# Substitutions in a helical minibinder against a mycobacterial PknH-like domain

The target is a PknH-like extracellular domain-containing protein from Mycobacteriaceae, possibly represented here by a single domain. Its binding site spans several strands, the surrounding loops and a small patch of helix.

Target sequence: MDTTTAPTDPAGLTLPIDALNRVVQQANPGAAEFDSLDPAETTPRVPDPGPMAVCDSVNTLYFAAGDPATTKYVSQWAGAPQQHSVSQAIAVYDSAATASQKFGQLTAGVPECAKASAGHDIPFTVTPGGIGSDVVRFTQKRKPNPSLSGGSSGYATEYRLTGSAIVGVSSTESAAVVTAVVDKLVDKLG

Starting binder, with 65 residues in three helices: GLSIEEIRREFKKMAERIKELLEEKDVEKARELLEEILEKMDGQSPEFASQIDYLIYKFDELKKQ

Modelled complex:
């Protein structure tokens, strides 16, 4: 049974750019370096997808942290000139039970989004990579559109449950690189 | 290149213009600007990609009418 405490503020726990580049390049020695880092965001932005609401669970940058009175959140995006990016997000809840319950929504929601994404109305495909009690992995790729010639962005994402927190990393890098970044964030929370 | 703040500002401006064109049902101008935002902004962050996907969804809905 979790004890209720004020959530730890995760601001400052995302990897700074030099540490991020070391982790990424250790996992992929050929990776281009990130050379820019956005200011950290502490309030998630949620798009209004209408019929795409079934896919809220796959959008780590719009990851709803829940009630701000009981949840602390941070996200930070790093980029590079080659349209190369990684986002780091951390949500810390008021208890491990709350974090586990929210994580259960991700383990249920990602497969539902993946199923919906096979239909005609969703402009991207979600492919689950692995789902367990404390990990959710998937990739997301924009579908070809007969009216549009550009835009084939693909992202690998991992969510990880650790204590009272959920970590989310999305990147244009491979799933292995994403996991390496997640592992470092989990260690810092640990 | 552009600073992160300039990139975000340009993205917001283009995305808002696409929304306006879609509301006006100007399918071809919306398509042209969608091509431009995809060429310039896609891959810059997952946040931009998500918002672009939303605009593509709205664009495809309009074309069905």
């Amino acid at each position: 049974m979790d004890t209720t405490t004020a959530p730890t503020d995760p601001a400052g726990l995302t990897l700074p750019i030099d540490a991020l580049n070391r982790v990424v390049q250790q996992a992929n020695p050929g990776a281009a370096e990130f050379d820019s880092l956005d200011p950290a965001e502490t309030t998630p932005r949620v798009p209004d997808p209408g019929p795409m609401a079934v896919c809220d669970s796959v959008n780590t940058l719009y990851f709803a942290a829940g009630d701000p009175a009981t949840t602390k959140y941070v996200s930070q995006w790093a980029g590079a000139p080659q349209q190369h990016s990684v986002s780091q997000a951390i949500a810390v809840y008021d208890s491990a039970a709350t974090a586990s319950q929210k994580f259960g929504q991700l383990t249920a929601g990602v497969p539902e989004c993946a199923k919906a994404s096979a239909g005609h109305d969703i402009p991207f495909t979600v492919t689950p990579g692995g789902i367990g009690s404390d990990v959710v992995r998937f990739t997301q790729k924009r579908k070809p559109n007969p009216s549009l010639s550009g835009g084939s962005s693909g992202y690998a994402t991992e969510y990880r449950l650790t204590g009272s927190a959920i970590v989310g990393v999305s990147s244009t890098e491979s799933a292995a690189v994403v996991t390496a970044v997640v592992d470092k964030l989990v260690d810092k929370l640990g | 290149g552009l600073s992160i703040e300039e990139i975000r500002r340009e993205f917001k401006k283009m995305a808002e213009r696409i929304k306006e064109l879609l509301e006006e049902k100007d399918v071809e101008k919306a398509r042209e600007l969608l091509e431009e935002i995809l060429e310039k902004m896609d891959g810059q962050s997952p946040e931009f990609a998500s918002q672009i996907d939303y605009l593509i969804y709205k664009f495809d809905e309009l074309k069905k009418q």

Nothing here has been made or assayed, so all structures and binding effects are predictions. Each variant is built on and compared with the template, the best design up to that point.

## Q51F + I56W

Predicted binding is greatly reduced, and the model cannot place the binder reliably. In the template's helix 3, Gln51 has no lasting target contact, while Ile56 rests against the target's Pro123 and Leu148. Tryptophan may be too bulky there, though phenylalanine could share the blame.

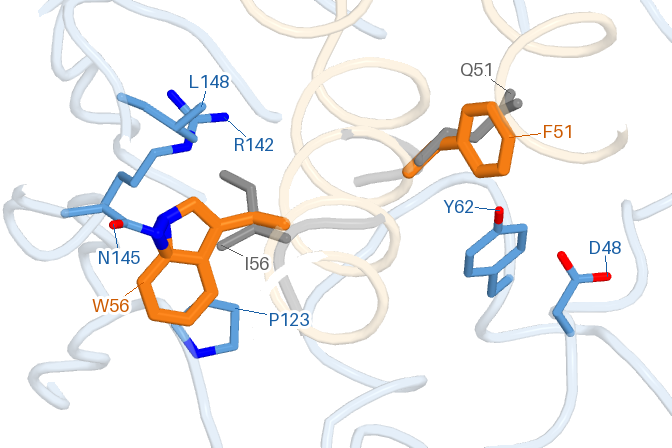
Q51F and I56W, with old side chains in gray, new ones in orange and target residues, including Pro123, Arg142 and Leu148, in blue. The close-ups each come from a single predicted structure, whose polar contacts are dashed; only those that persist from model to model count as bonds in the text.

## Q51R + D60Y

This variant underperforms in silico. Binder Tyr60 preserves the aspartate's hydrogen bond to target Asn145 and also meets target Pro123. Binder Arg51, however, brings a positive charge close to the target's Arg45, and that repulsion may outweigh the added packing.

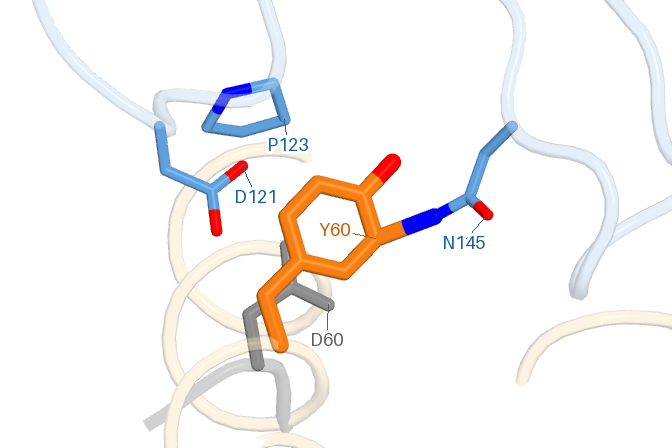
D60Y with target Asp121, Pro123 and Asn145.

## R8Q + K40L

Predicted binding is essentially unchanged, so the template stays. In binder helix 1, Gln8 gives up the arginine's salt bridge to target Asp38 and its contact with Trp77, but also escapes the like charge of target Arg45. These effects may cancel. In helix 2, binder position 40 loses its backbone hydrogen bond to target Gln83.

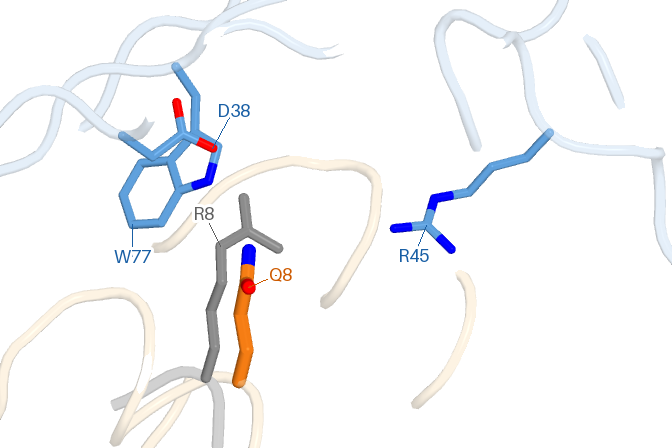
R8Q with target Asp38, Arg45 and Trp77.

## E47G + D53K + E61Q

The predicted effect is strongly negative, with no dependable binding pose. All three substitutions remove acids from helix 3. In the template, Glu47 pairs with target Arg45, Asp53 pairs with target Arg142, and Glu61 lies near the like-charged target Asp121. A lysine facing Arg142 is a plausible culprit, although glycine could also loosen the helix.

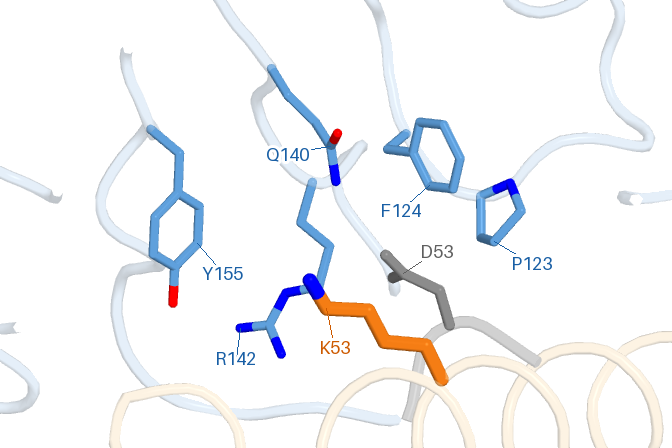
D53K with target Phe124, Gln140 and Arg142.

## S50N + Y54K

Predicted binding is improved, and this variant becomes the template. In helix 3, Asn50 hydrogen-bonds to target Asn59, as the serine did. Where binder Tyr54 only grazed the target's Met52, Lys54 lies against it and hydrogen-bonds to target Tyr62. Lysine's flexible stem and polar tip may suit this mixed surface, but its effect is not separated from that of Asn50.

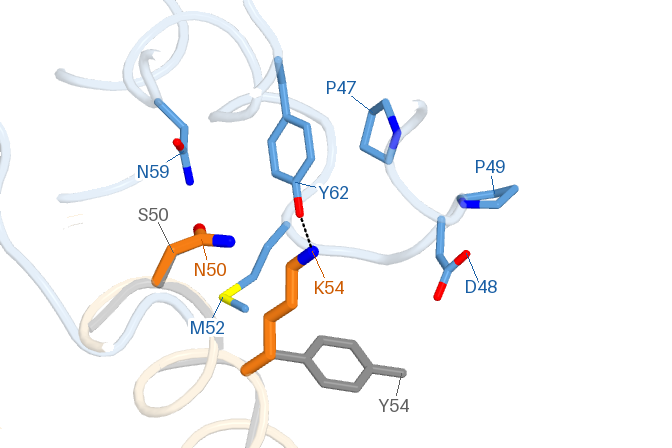
S50N and Y54K with target Met52, Asn59 and Tyr62.

## S45M + D53S

By the model, this variant is far less likely to bind, and its placement is uncertain. The template's Ser45, in the loop before helix 3, touches target Trp77 and hydrogen-bonds through its backbone to target Tyr155. Methionine may crowd this turn, while binder Ser53 cannot form the aspartate's salt bridge to target Arg142.

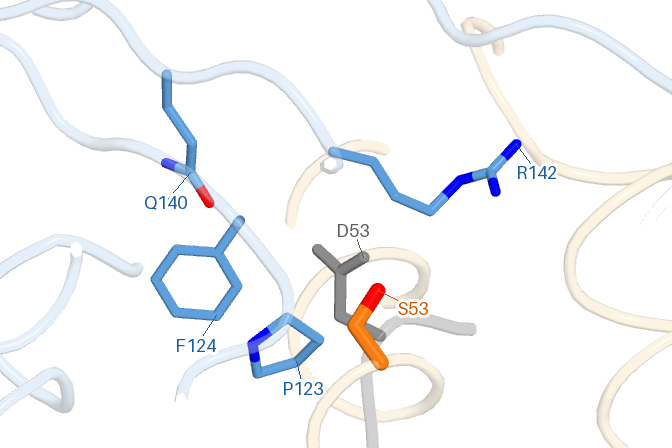
D53S with target Pro123, Phe124 and Arg142.

## E39D + D53G + F59Y

These substitutions are predicted to destabilize the complex. Binder Asp39 keeps the backbone hydrogen bond to target Gln83, and binder Tyr59 still meets target Ser147 and Leu148. The clearest change is at binder Gly53, which loses both the salt bridge to target Arg142 and the packing against Phe124, making it the likeliest cause.

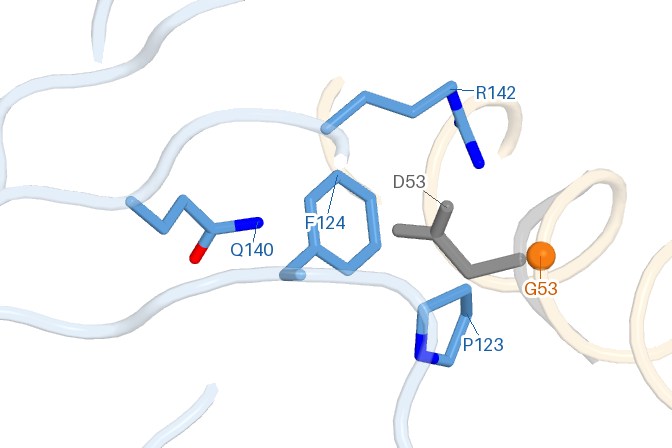
D53G with target Pro123, Phe124 and Arg142.

## E35R + I56V

Predicted binding is reduced. From helix 2, the template's Glu35 hydrogen-bonds to the backbone of target Ser149 and Gly150. Arginine still reaches Leu148 and the Ser149 side chain but loses the backbone bonds, probably because it cannot accept them from amide groups as a carboxylate can. Binder Val56 keeps isoleucine's partners, target Pro123 and Leu148, with less bulk.

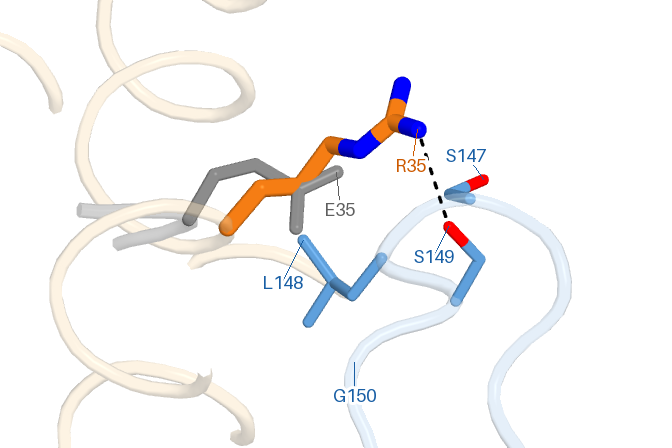
E35R with target Ser147, Leu148, Ser149 and Gly150.

## R31Y + E35D + E47R

The variant underperforms the template in silico. Binder Asp35 retains all of glutamate's contacts. Binder Tyr31 settles against target Ser147 and Leu148, which arginine only brushed, while binder Phe59 loses both. Binder Arg47 gains a salt bridge to target Glu41, but faces target Arg45 as a like charge instead of a partner. With these trade-offs, no single cause stands out.

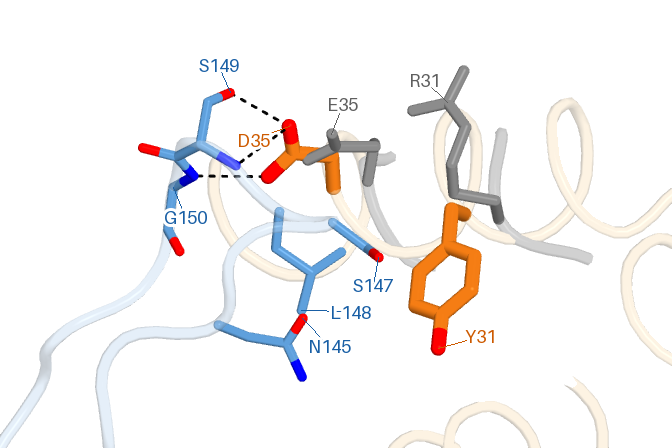
R31Y and E35D with target Ser147, Leu148, Ser149 and Gly150.

## D42Q + S45W

The predicted effect is negative. Near the end of helix 2, the template's Asp42 forms a salt bridge with target Arg142 and hydrogen-bonds to the backbone and side chain of Ser153. Glutamine trades these for simple contact with target Ser152. Binder Trp45 loses the serine's contacts with target Trp77 and Tyr155, suggesting a poor fit in the turn.

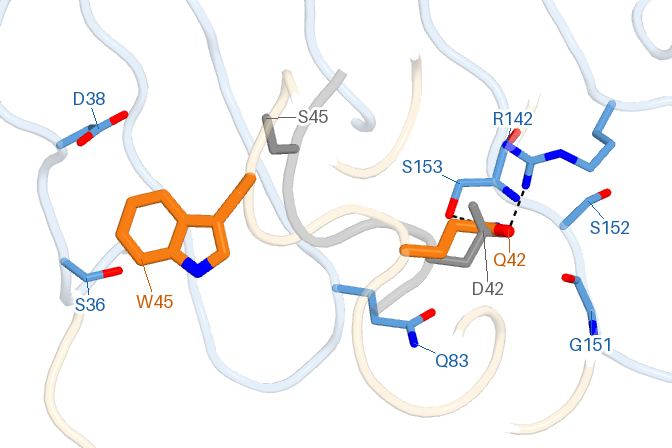
D42Q and S45W with target Asp38, Arg142, Ser152 and Ser153.

## E5P + Q44K + P46Y

This variant outperforms the template in silico and replaces it. At the start of helix 3, Tyr46 keeps proline's packing against target Tyr155 and Ser170 and adds hydrogen bonds to Gln140 and the Val58 backbone. A ring with a polar tip seems well suited here, although the gain belongs to the whole set. Binder Lys44 keeps the backbone bond to target Trp77, and binder position 5 remains without steady contact. Binder Lys54 also gains a bond to the target's Asp48 backbone.

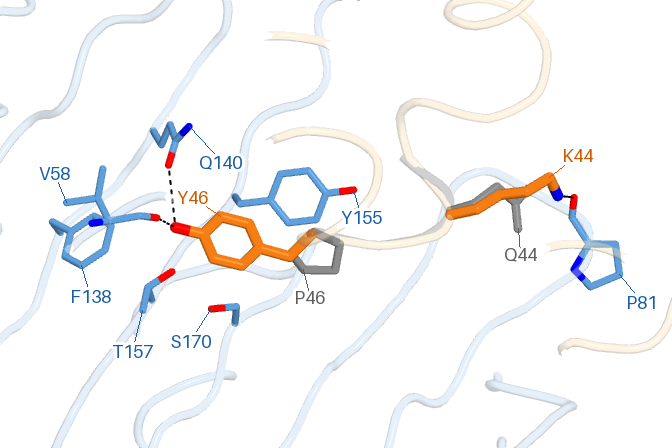
Q44K and P46Y with target Val58, Gln140, Tyr155 and Ser170.

## K19N + G43Q

The model rates this variant less likely to bind. In helix 1, Asn19 loses the lysine's salt bridge to target Asp48. In helix 2, the template's Gly43 hydrogen-bonds through its backbone to target His84 and Ser85, whereas glutamine merely touches target Gln83. A side chain here may keep the backbone from approaching the strand.

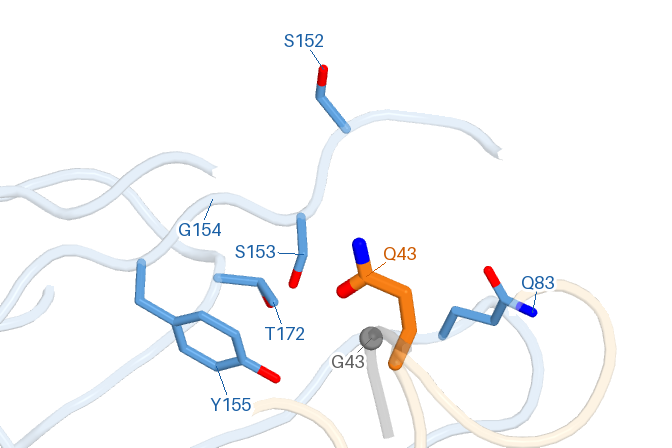
G43Q with target Gln83, Ser153 and Tyr155.

## I4M + D53N

The pair is predicted to stabilize the complex and is carried forward as the template. In helix 1, Met4 stays against target Asp38 and Trp77 but loses isoleucine's contacts with Ser36 and Leu37. Binder Asn53 still meets target Phe124 and replaces the salt bridge to Arg142 with a hydrogen bond. A charge thus appears unnecessary at position 53, though the contacts do not explain the gain itself.

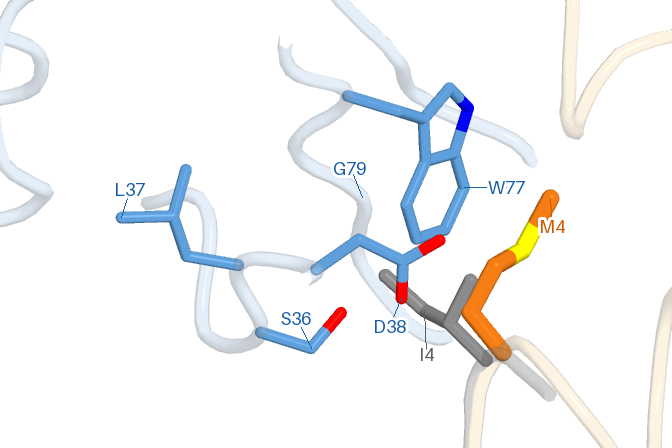
I4M with target Ser36, Leu37, Asp38 and Trp77.

## Y46R + E47W

Predicted binding is reduced. Binder Arg46 still lies against target Tyr155 and Ser170, but its hydrogen bonds go to Thr157, Tyr159 and Ser170 instead of Val58 and Gln140. Binder Trp47 exchanges the salt bridge to target Arg45 for packing against that residue and target Pro47. Either exchange could be the costly one.

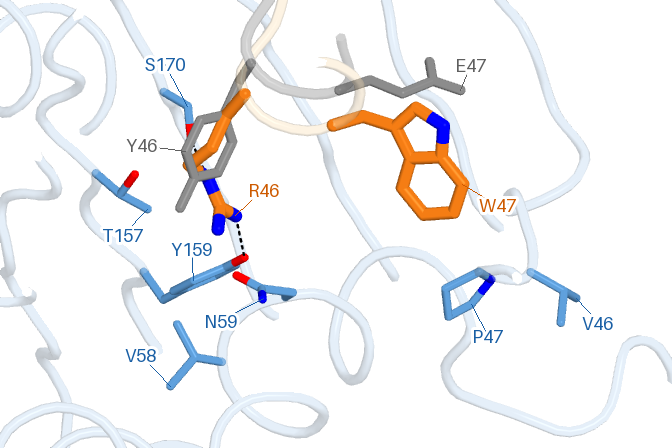
Y46R and E47W with target Pro47, Val58, Thr157, Tyr159 and Ser170.

## M4L + K44R + E47A

Predicted binding is about the same, and the template is retained. Binder Leu4 extends methionine's contacts to target Ser36, Leu37 and Ala78, and binder Arg44 adds a backbone bond to target Ser85. Binder Ala47 loses the salt bridge to target Arg45, so that pairing is either dispensable or offset by these gains.

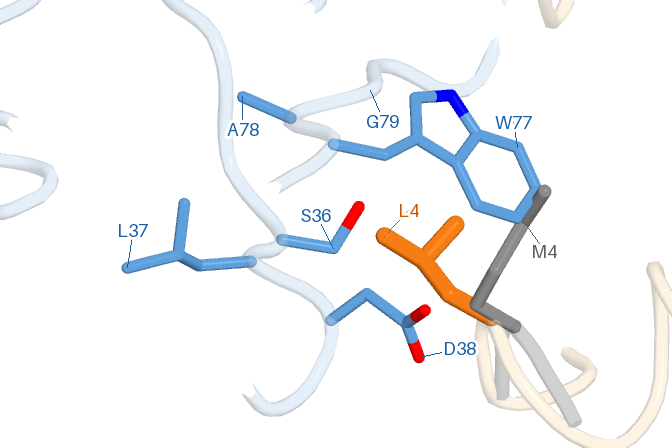
M4L with target Ser36, Leu37, Asp38, Trp77 and Ala78.

## N50H + I56P

The variant is predicted to destabilize the complex severely, leaving no credible docked arrangement. The template's Asn50 hydrogen-bonds to target Gln140 and the Asn59 backbone, and its Ile56 nestles against target Pro123, Arg142 and Leu148. Proline probably disrupts the middle of helix 3, and histidine may fit the polar site poorly.

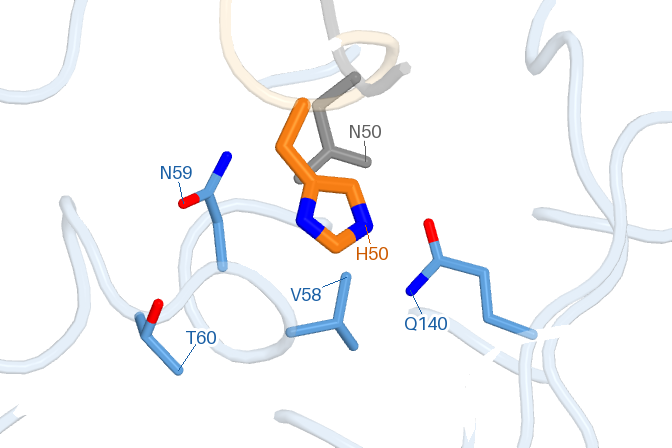
N50H with target Val58, Asn59, Thr60 and Gln140.

## The resulting design

The best design overall carries I4M + E5P + Q44K + P46Y + S50N + D53N + Y54K. Its predicted binding is greatly improved over the start, and its interface is modelled with confidence.

Final sequence: GLSMPEIRREFKKMAERIKELLEEKDVEKARELLEEILEKMDGKSYEFANQINKLIYKFDELKKQ

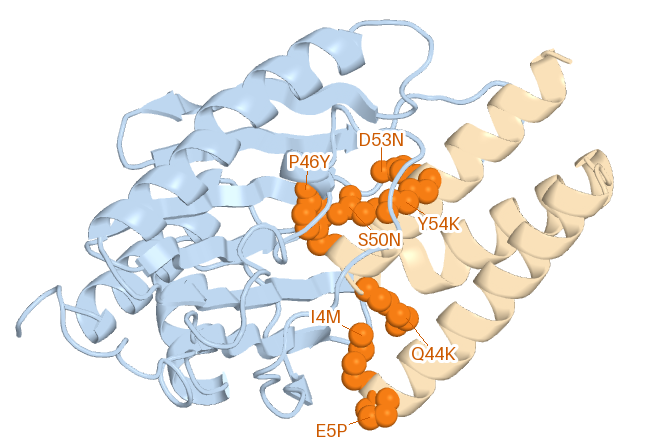
The final complex, with the target in pale blue, the binder in pale orange and side chains that differ from the start as orange spheres.

## What the target wants from a binder

Binder helices 2 and 3 and the turn between them carry most of the interface. Every variant combines substitutions, so preferences at single positions are inferences.

Around target Arg142, the predictions favor aspartate at binder position 42 and a short hydrogen-bond acceptor, asparagine or aspartate, at 53. Variants with lysine, serine or glycine at 53 all fare worse. Along the target loop from Ser147 to Gly150, they favor an acid at binder position 35 to engage the backbone and isoleucine at 56 against Leu148, rather than tryptophan, valine or proline.

Where the binder turns against the target's strands, the model prefers small residues, Gly43 and Ser45, which maintain backbone hydrogen bonds. Just beyond, it favors binder Tyr46 and Asn50 for the polar patch formed by target Val58, Asn59 and Gln140, and binder Lys54 beside target Met52.

Binder positions 4, 8 and 44 look more tolerant, with a hydrophobic side chain at 4 covering target Trp77. The predictions discourage new positive charge near target Arg45 or Arg142, bulk at binder positions 43 and 45, and proline in the middle of helix 3.